The target was 50S ribosomal protein L17 from an unclassified Candidatus Peregrinibacteria organism.

Target sequence: MRHRNKVKKLGLRKDHRTALLRNLTTSLILHDKIRTTEARAKVVSARFGRLMNIVQKKEAREAIRMTPKYLSNTDASRKLLEVLKPKYADRQSGFTRITRIGLRDGDKATLVQIELI

Starting minibinder sequence: DEVEELKELIKEVFEEIINGEIKQEDQDLILVALFNKVKKINNKEAFKAFYEQMEILKESGKAVYDLEGNFSVFEYEIKKALQ

Here is the predicted structure of the unmutated complex.
Amino acid sequence: MRHRNKVKKLGLRKDHRTALLRNLTTSLILHDKIRTTEARAKVVSARFGRLMNIVQKKEAREAIRMTPKYLSNTDASRKLLEVLKPKYADRQSGFTRITRIGLRDGDKATLVQIELI
Amino acid sequence: DEVEELKELIKEVFEEIINGEIKQEDQDLILVALFNKVKKINNKEAFKAFYEQMEILKESGKAVYDLEGNFSVFEYEIKKALQ
């Protein structure tokens, strides 16, 4: 009760949403799949596609400089550039698959798995 | 004192999640914001407190699956901070 106002004010800033999306994109790269809400998954898929197109089109120095805008750690950046970039060299889109896995019990949000192709 | 206030906030946020007092749609943003405070203070006790509460939430059966991607990043950063 005493700290309820502090808890309710957490998460109000837009930079927290950006950090959230970086975290989800990072986890997708590191683990090849994550579970999240359908709404989050659609945004993450679009962000990953944009990131992949950047690293495919730009020279290595520029690509390396751009990855921290999308990713939360260097291990994910390394996997992106060393593993995923060559893996998807012939592909310009459609890097992920989203599969519905059910409803979240409380609010019935659609839960999905997003995975790298 | 700042660290102790943060540790109390961490415990309260996770307890409210377990007790169903925070809307599921808000939980990921709230936890990201809380973790940003933990990183800013950059104190090992606060990192440990956050990790302990994450484990309690996971063991409670109340962790929604869509927290999974954030928990992966939080664990990575906590491990790095505590090494």

All structures and effects on binding were predicted computationally, not measured.

The first variant carried Asn36Glu in the binder's second helix and was predicted to be advantageous. Asn36 had hydrogen-bonded to target His16 and rested against it, whereas the glutamate only grazed target His16 and Ala19. These sparser contacts did not explain the gain. The variant became the parent, the design on which edits were made until a better one replaced it.

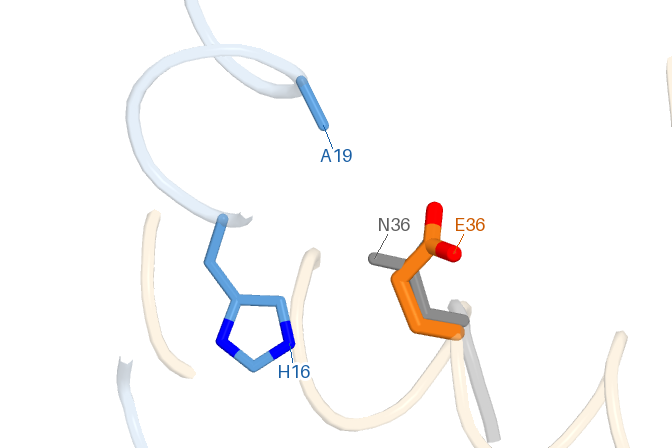
Asn36Glu is shown with the old side chain in gray, the new one in orange, and target His16 and Ala19 in blue. Dashes in these pictures mark polar contacts in a single prediction; the text follows the consensus of the predictions, so the two can differ.

Asn70Leu, in the fourth helix, was predicted to be damaging and was dropped. The asparagine's hydrogen bond to target Asn23 gave way to nonpolar contacts with target Leu20 and Leu24. In this background, the added packing apparently did not repay the loss of a polar partner.

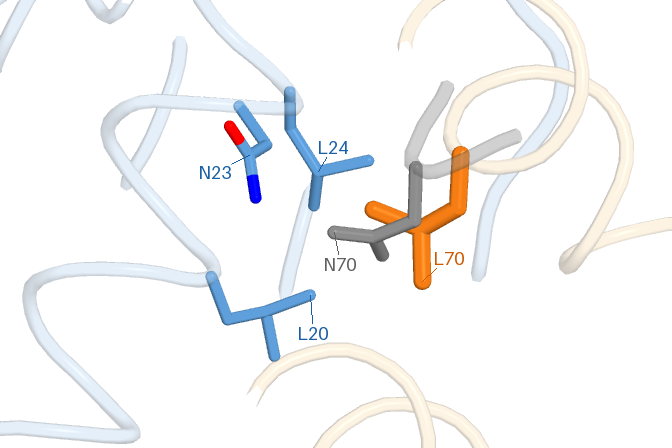
Asn70Leu is shown with target Leu20, Asn23 and Leu24.

Combining Asn70Leu with Val64Gly, in the loop before the fourth helix, was predicted to be tolerated, leaving the parent in place. Gly64 gave up the valine's contact with target Arg104, while Leu70 now touched target Asn23 as well as Leu20 and Leu24. The glycine seemed to offset the leucine's cost, perhaps because a more flexible loop let the helix settle differently.

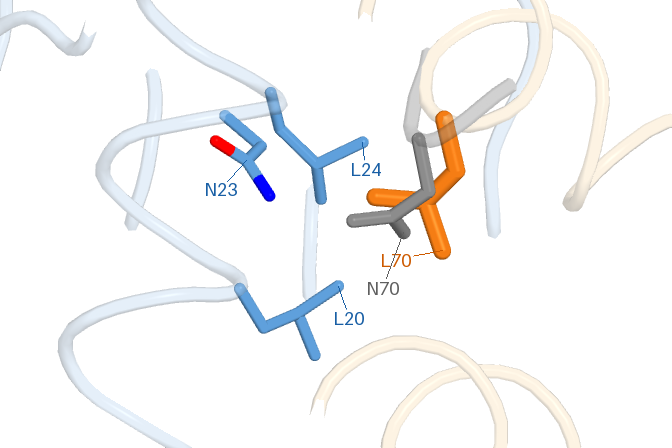
Target Leu20, Asn23 and Leu24 appear around Asn70Leu.

Two charge reversals, Asp28Lys in the second helix and Glu68Lys in the fourth, were predicted to be severely damaging. In the parent, Asp28 had formed a salt bridge with target Arg40, and Glu68 another with target Arg35. The variant could not be placed reliably on the target and was discarded. Repulsion between lysine and arginine was a plausible cause, although neither edit could be blamed individually.

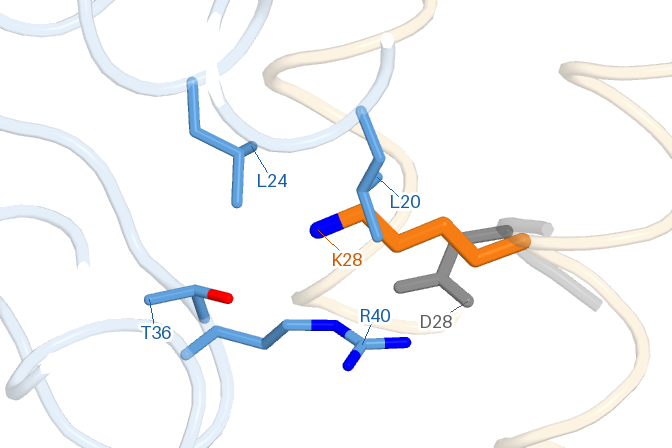
Asp28Lys is overlaid on the parent's pose beside target Leu20, Leu24, Thr36 and Arg40.

The prediction for Glu12Gln in the first helix, together with Asn70Arg, was also strongly damaging. Gln12 reached target Val7, where the glutamate had held no stable contact. Arg70 lay against target Asn23 and Leu24 without the asparagine's hydrogen bond, and binder Gln24 lost its bonds to target Arg104 and Gly106. A long, charged side chain at position 70 may have shifted the binder, and neither edit was kept.

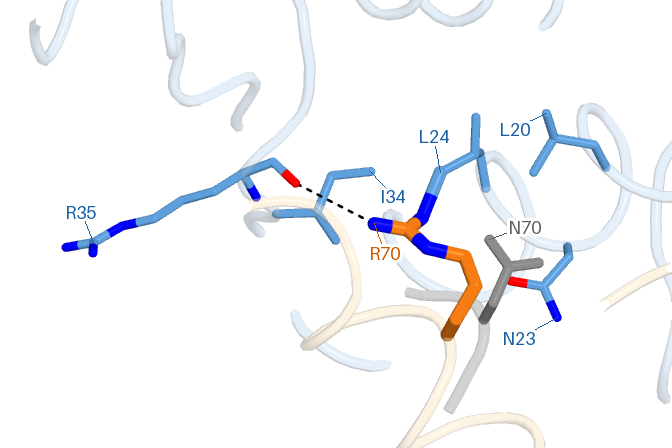
Asn70Arg is drawn with target Leu20, Asn23, Leu24, Ile34 and Arg35.

Leu29Gln and Ile30Trp, neighbors in the second helix, were predicted to be damaging and were set aside. Leu29 had nestled against target Leu12, Arg17 and Leu20, but the glutamine merely brushed target His16. Trp30 met target Val7 instead of Leu10. The pair probably fitted this largely nonpolar patch less well than the two aliphatic side chains had.

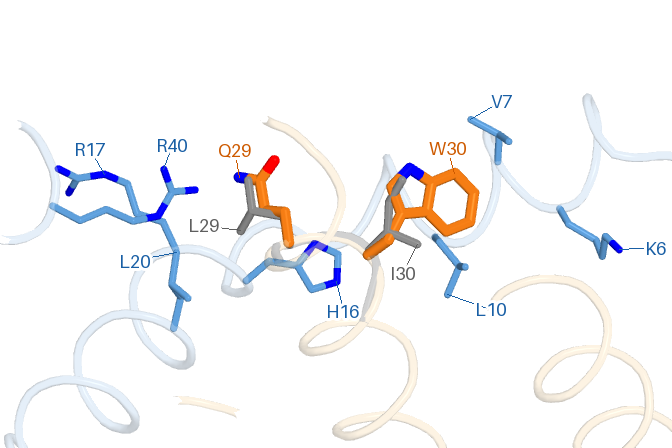
Leu29Gln and Ile30Trp appear with target residues including Val7, Leu10, His16, Arg17 and Leu20.

In the fourth helix, Glu68Trp with Gly69Glu was predicted to be highly damaging, so the parent stood. Trp68 found no lasting partner to replace the salt bridge with target Arg35. Gly69 had bonded to target Ser27 through its backbone; Glu69 bonded to Ser27 and the Arg35 backbone and pressed against target Ile34. Confining a charge beside a nonpolar residue may have been costly, but that effect could not be separated from the tryptophan's.

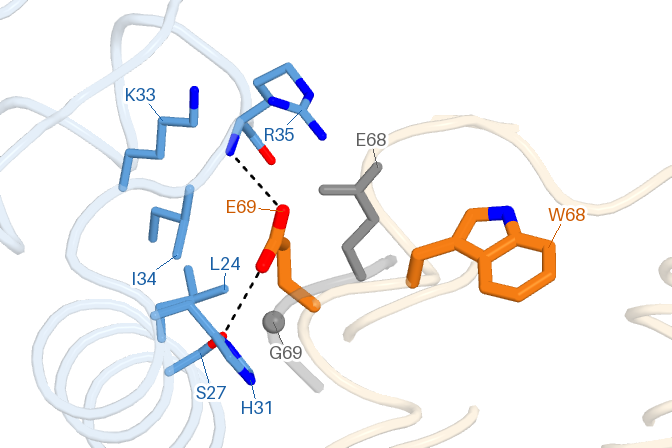
Glu68Trp and Gly69Glu are shown near target Leu24, Ser27, His31, Lys33, Ile34 and Arg35.

Ala33Leu in the second helix and Ser72Ala in the fourth were together predicted to be severely damaging and were rejected. Ala33 had fitted against target Leu10 and His16, whereas the larger leucine met Leu12 and His16. Ala72 touched target His31 but lacked the hydroxyl that had bonded to it, and binder Glu68 parted from target Arg35. Crowding, the missing hydrogen bond or both could have been responsible.

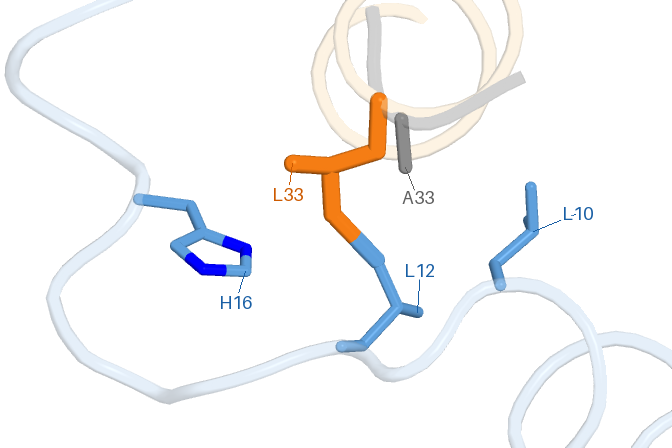
Ala33Leu is shown beside target Leu10, Leu12 and His16.

A variant combining Gln24Ile, early in the second helix, with Glu68Gln was predicted to be damaging. Ile24 still lay against target Arg104 and Gly106 but lost the glutamine's hydrogen bonds to Arg104 and the backbone of target Gly106 and Asp107. Neutral Gln68 no longer engaged target Arg35. Polar interactions had thus disappeared at two sites, and neither edit was retained.

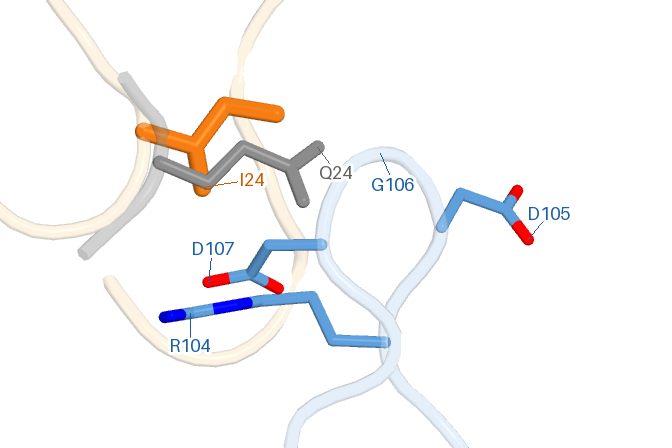
Gln24Ile appears with target Arg104, Asp105, Gly106 and Asp107.

Val64Asp with Gly69Ala was predicted to be advantageous, and both edits entered the parent. Where the valine had only leaned on target Arg104, Asp64 added a salt bridge, although binder Gln24 lost its hydrogen bond to that arginine. Ala69 preserved the backbone bond to target Ser27 and added contacts with target Leu24 and Ile34. Either the charge pairing or the methyl group, which also favors a helix, could have supplied the gain.

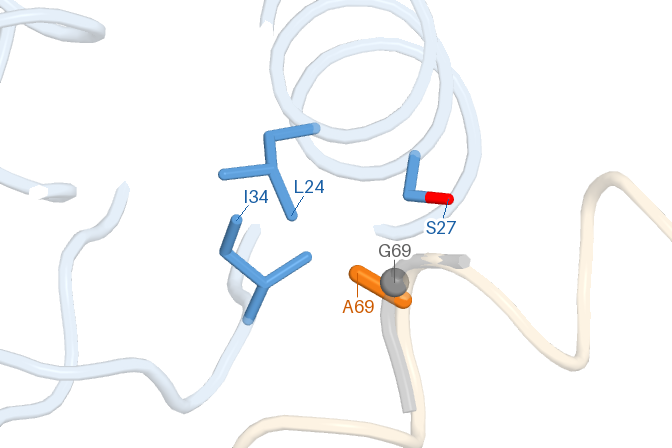
Gly69Ala is drawn with target Leu24, Ser27 and Ile34.

Glu77Gln, farther along the fourth helix, was predicted to be tolerated, with little net change, and was not adopted. The glutamate had only skimmed target Ser72, whereas the glutamine hydrogen-bonded to its backbone. Such a bond at the edge of the interface probably offered little over bonding to water.

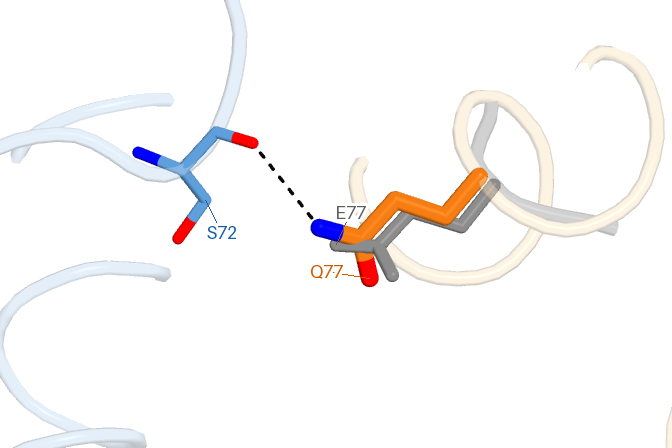
Glu77Gln is shown next to target Ser72.

Pairing Leu9Gln in the first helix with Ala33Leu was predicted to be strongly damaging, and the parent was retained. Binder position 9 scarcely reached the target with either side chain. Leu33 kept the alanine's partners, target Leu10 and His16, but binder Lys37 lost contact with Leu10. Both variants containing Leu33 had now fared poorly, suggesting limited room there, although polar Gln9 might also have disturbed the binder's own packing.

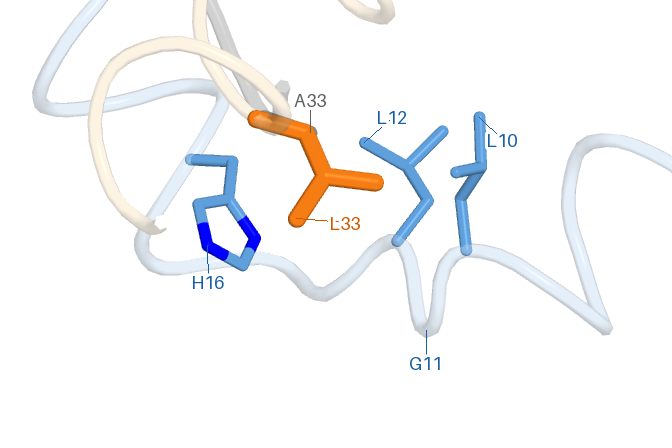
Target Leu10, Gly11, Leu12 and His16 are drawn around Ala33Leu.

Gln24Glu, with Glu55Lys in the third helix, was predicted to be tolerated and was not carried forward. Glu24 kept the bonds to the backbone of target Gly106 and Asp107 and gained a salt bridge with target Arg104. It also brought a negative charge close to Asp107, so attraction and repulsion may have cancelled. Binder position 55 had no persistent target contact before or after.

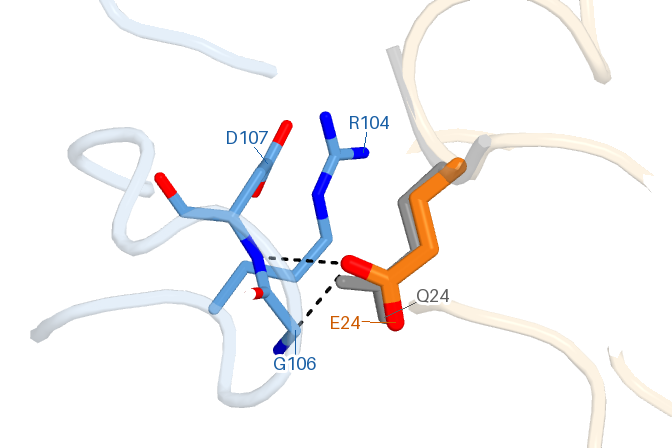
Gln24Glu is shown with target Arg104, Gly106 and Asp107.

For Glu16Tyr in the first helix combined with Asp28Trp, the predicted effect was severely damaging. Tyr16 rested on target Val7 as the glutamate had. Trp28 spread across target Arg17, Leu20 and Arg40 but forfeited the salt bridge to Arg40, while binder Leu29 lost contact with Leu20. The pair was dropped. Like the earlier lysine variant, it suggested that position 28 suited a small acidic residue.

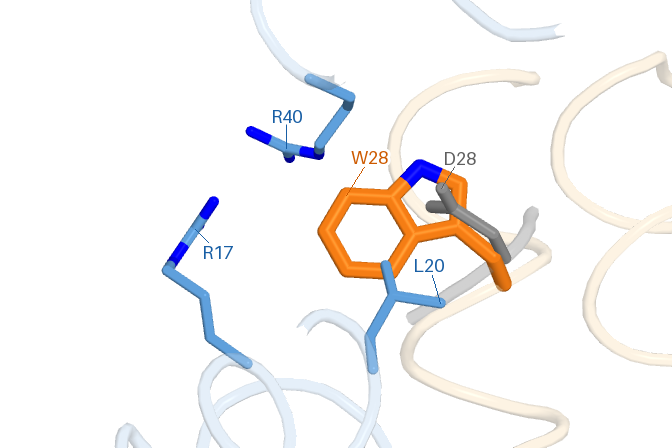
Asp28Trp appears beside target Arg17, Leu20 and Arg40.

Glu52Lys in the third helix and Leu67Val in the fourth were predicted to be advantageous, and this variant became the parent. Neither position held a stable target contact before or after. Elsewhere, the backbone of binder Glu25 bonded to target Arg40, binder Tyr65 bonded to target Arg35, and binder Glu36 settled against target Ala19. Meanwhile, binder Glu68 lost its salt bridge to Arg35, and binder Ala69 left target Ile34. The benefit was presumably indirect, perhaps through an adjustment of the helices.

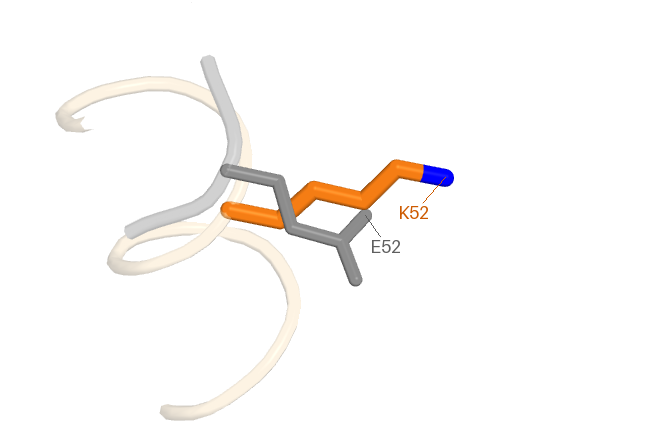
Glu52Lys is shown with no target residue near enough to be drawn.

Glu36Gln, with Asp66Thr in the fourth helix, was predicted to be damaging and was not kept. Gln36 traded packing against target His16 and Ala19 for a hydrogen bond to His16. Thr66 still touched target Thr36 but lost the aspartate's contact with target Thr37 and its salt bridge to target Arg104. The missing charge pair was a likely contributor, though neither edit was tested alone.

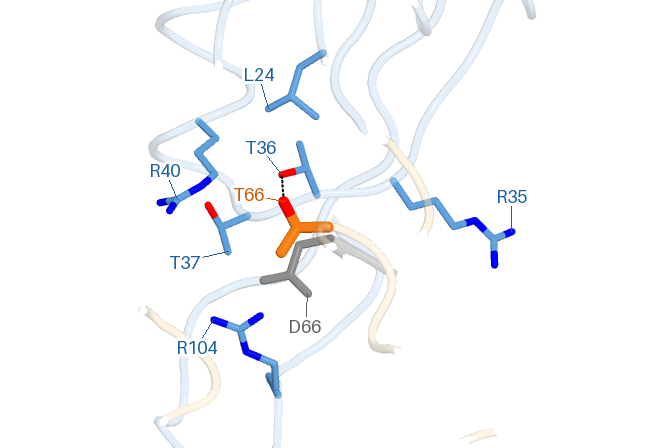
Asp66Thr is drawn with target Leu24, Arg35, Thr36, Thr37, Arg40 and Arg104.

Gln24Ile together with Ile30Tyr was predicted to be damaging, leaving the parent unchanged. Tyr30 extended beyond target Leu10 to Val7 and Leu12, while Ile24 again lacked the bonds to the backbone of target Gly106 and Asp107. Binder Leu29 and Glu36 also lost contact with target His16. Broader packing, and new polar contacts from binder Asp66, apparently did not compensate.

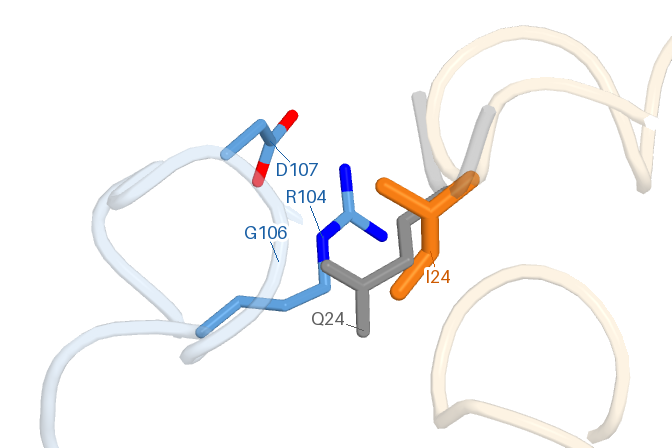
Gln24Ile is shown beside target Arg104, Gly106 and Asp107.

The best design overall carried Asn36Glu, Glu52Lys, Val64Asp, Leu67Val and Gly69Ala, a combination predicted to be highly advantageous relative to the start.

Final sequence: DEVEELKELIKEVFEEIINGEIKQEDQDLILVALFEKVKKINNKEAFKAFYKQMEILKESGKADYDVEANFSVFEYEIKKALQ

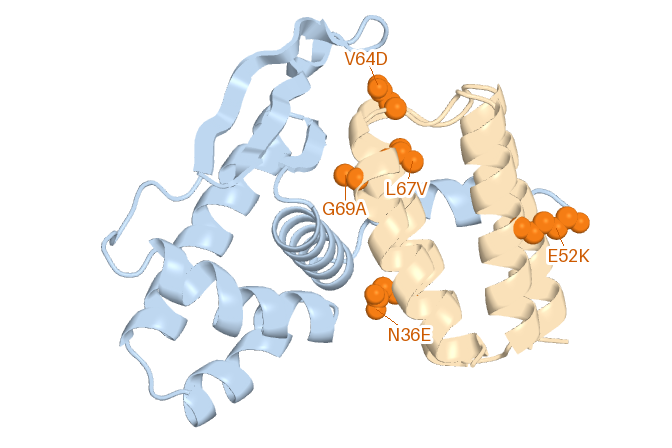
The final complex is shown with the target in pale blue, the binder in pale orange, and side chains that differ from the start as orange spheres.

Taken together, the predictions favored a binder that met the target's arginines with acidic side chains: Asp28 for target Arg40, and Asp64 and Asp66 for target Arg104. The salt bridge from binder Glu68 to target Arg35 appeared dispensable, since the best design lacked it. Along the second helix, aliphatic Leu29, Ile30, Val32 and Leu34 and a small Ala33 covered the target surface around Leu10, His16 and Leu20, with glutamate preferred to asparagine at binder position 36.

The predictions also favored hydrogen-bonding side chains: glutamine or glutamate at binder position 24 for the backbone of target Gly106 and Asp107, Asn70 for target Asn23, and binder Ser72 for target His31. A small residue suited binder position 69, beside target Ser27. The changes to avoid were added bulk at binder positions 28, 30, 33 and 69, loss of the acid at 28 or 66, a polar residue at 29, and a nonpolar one at 24. Most of these preferences came from paired edits, so they remained inferences about the individual positions.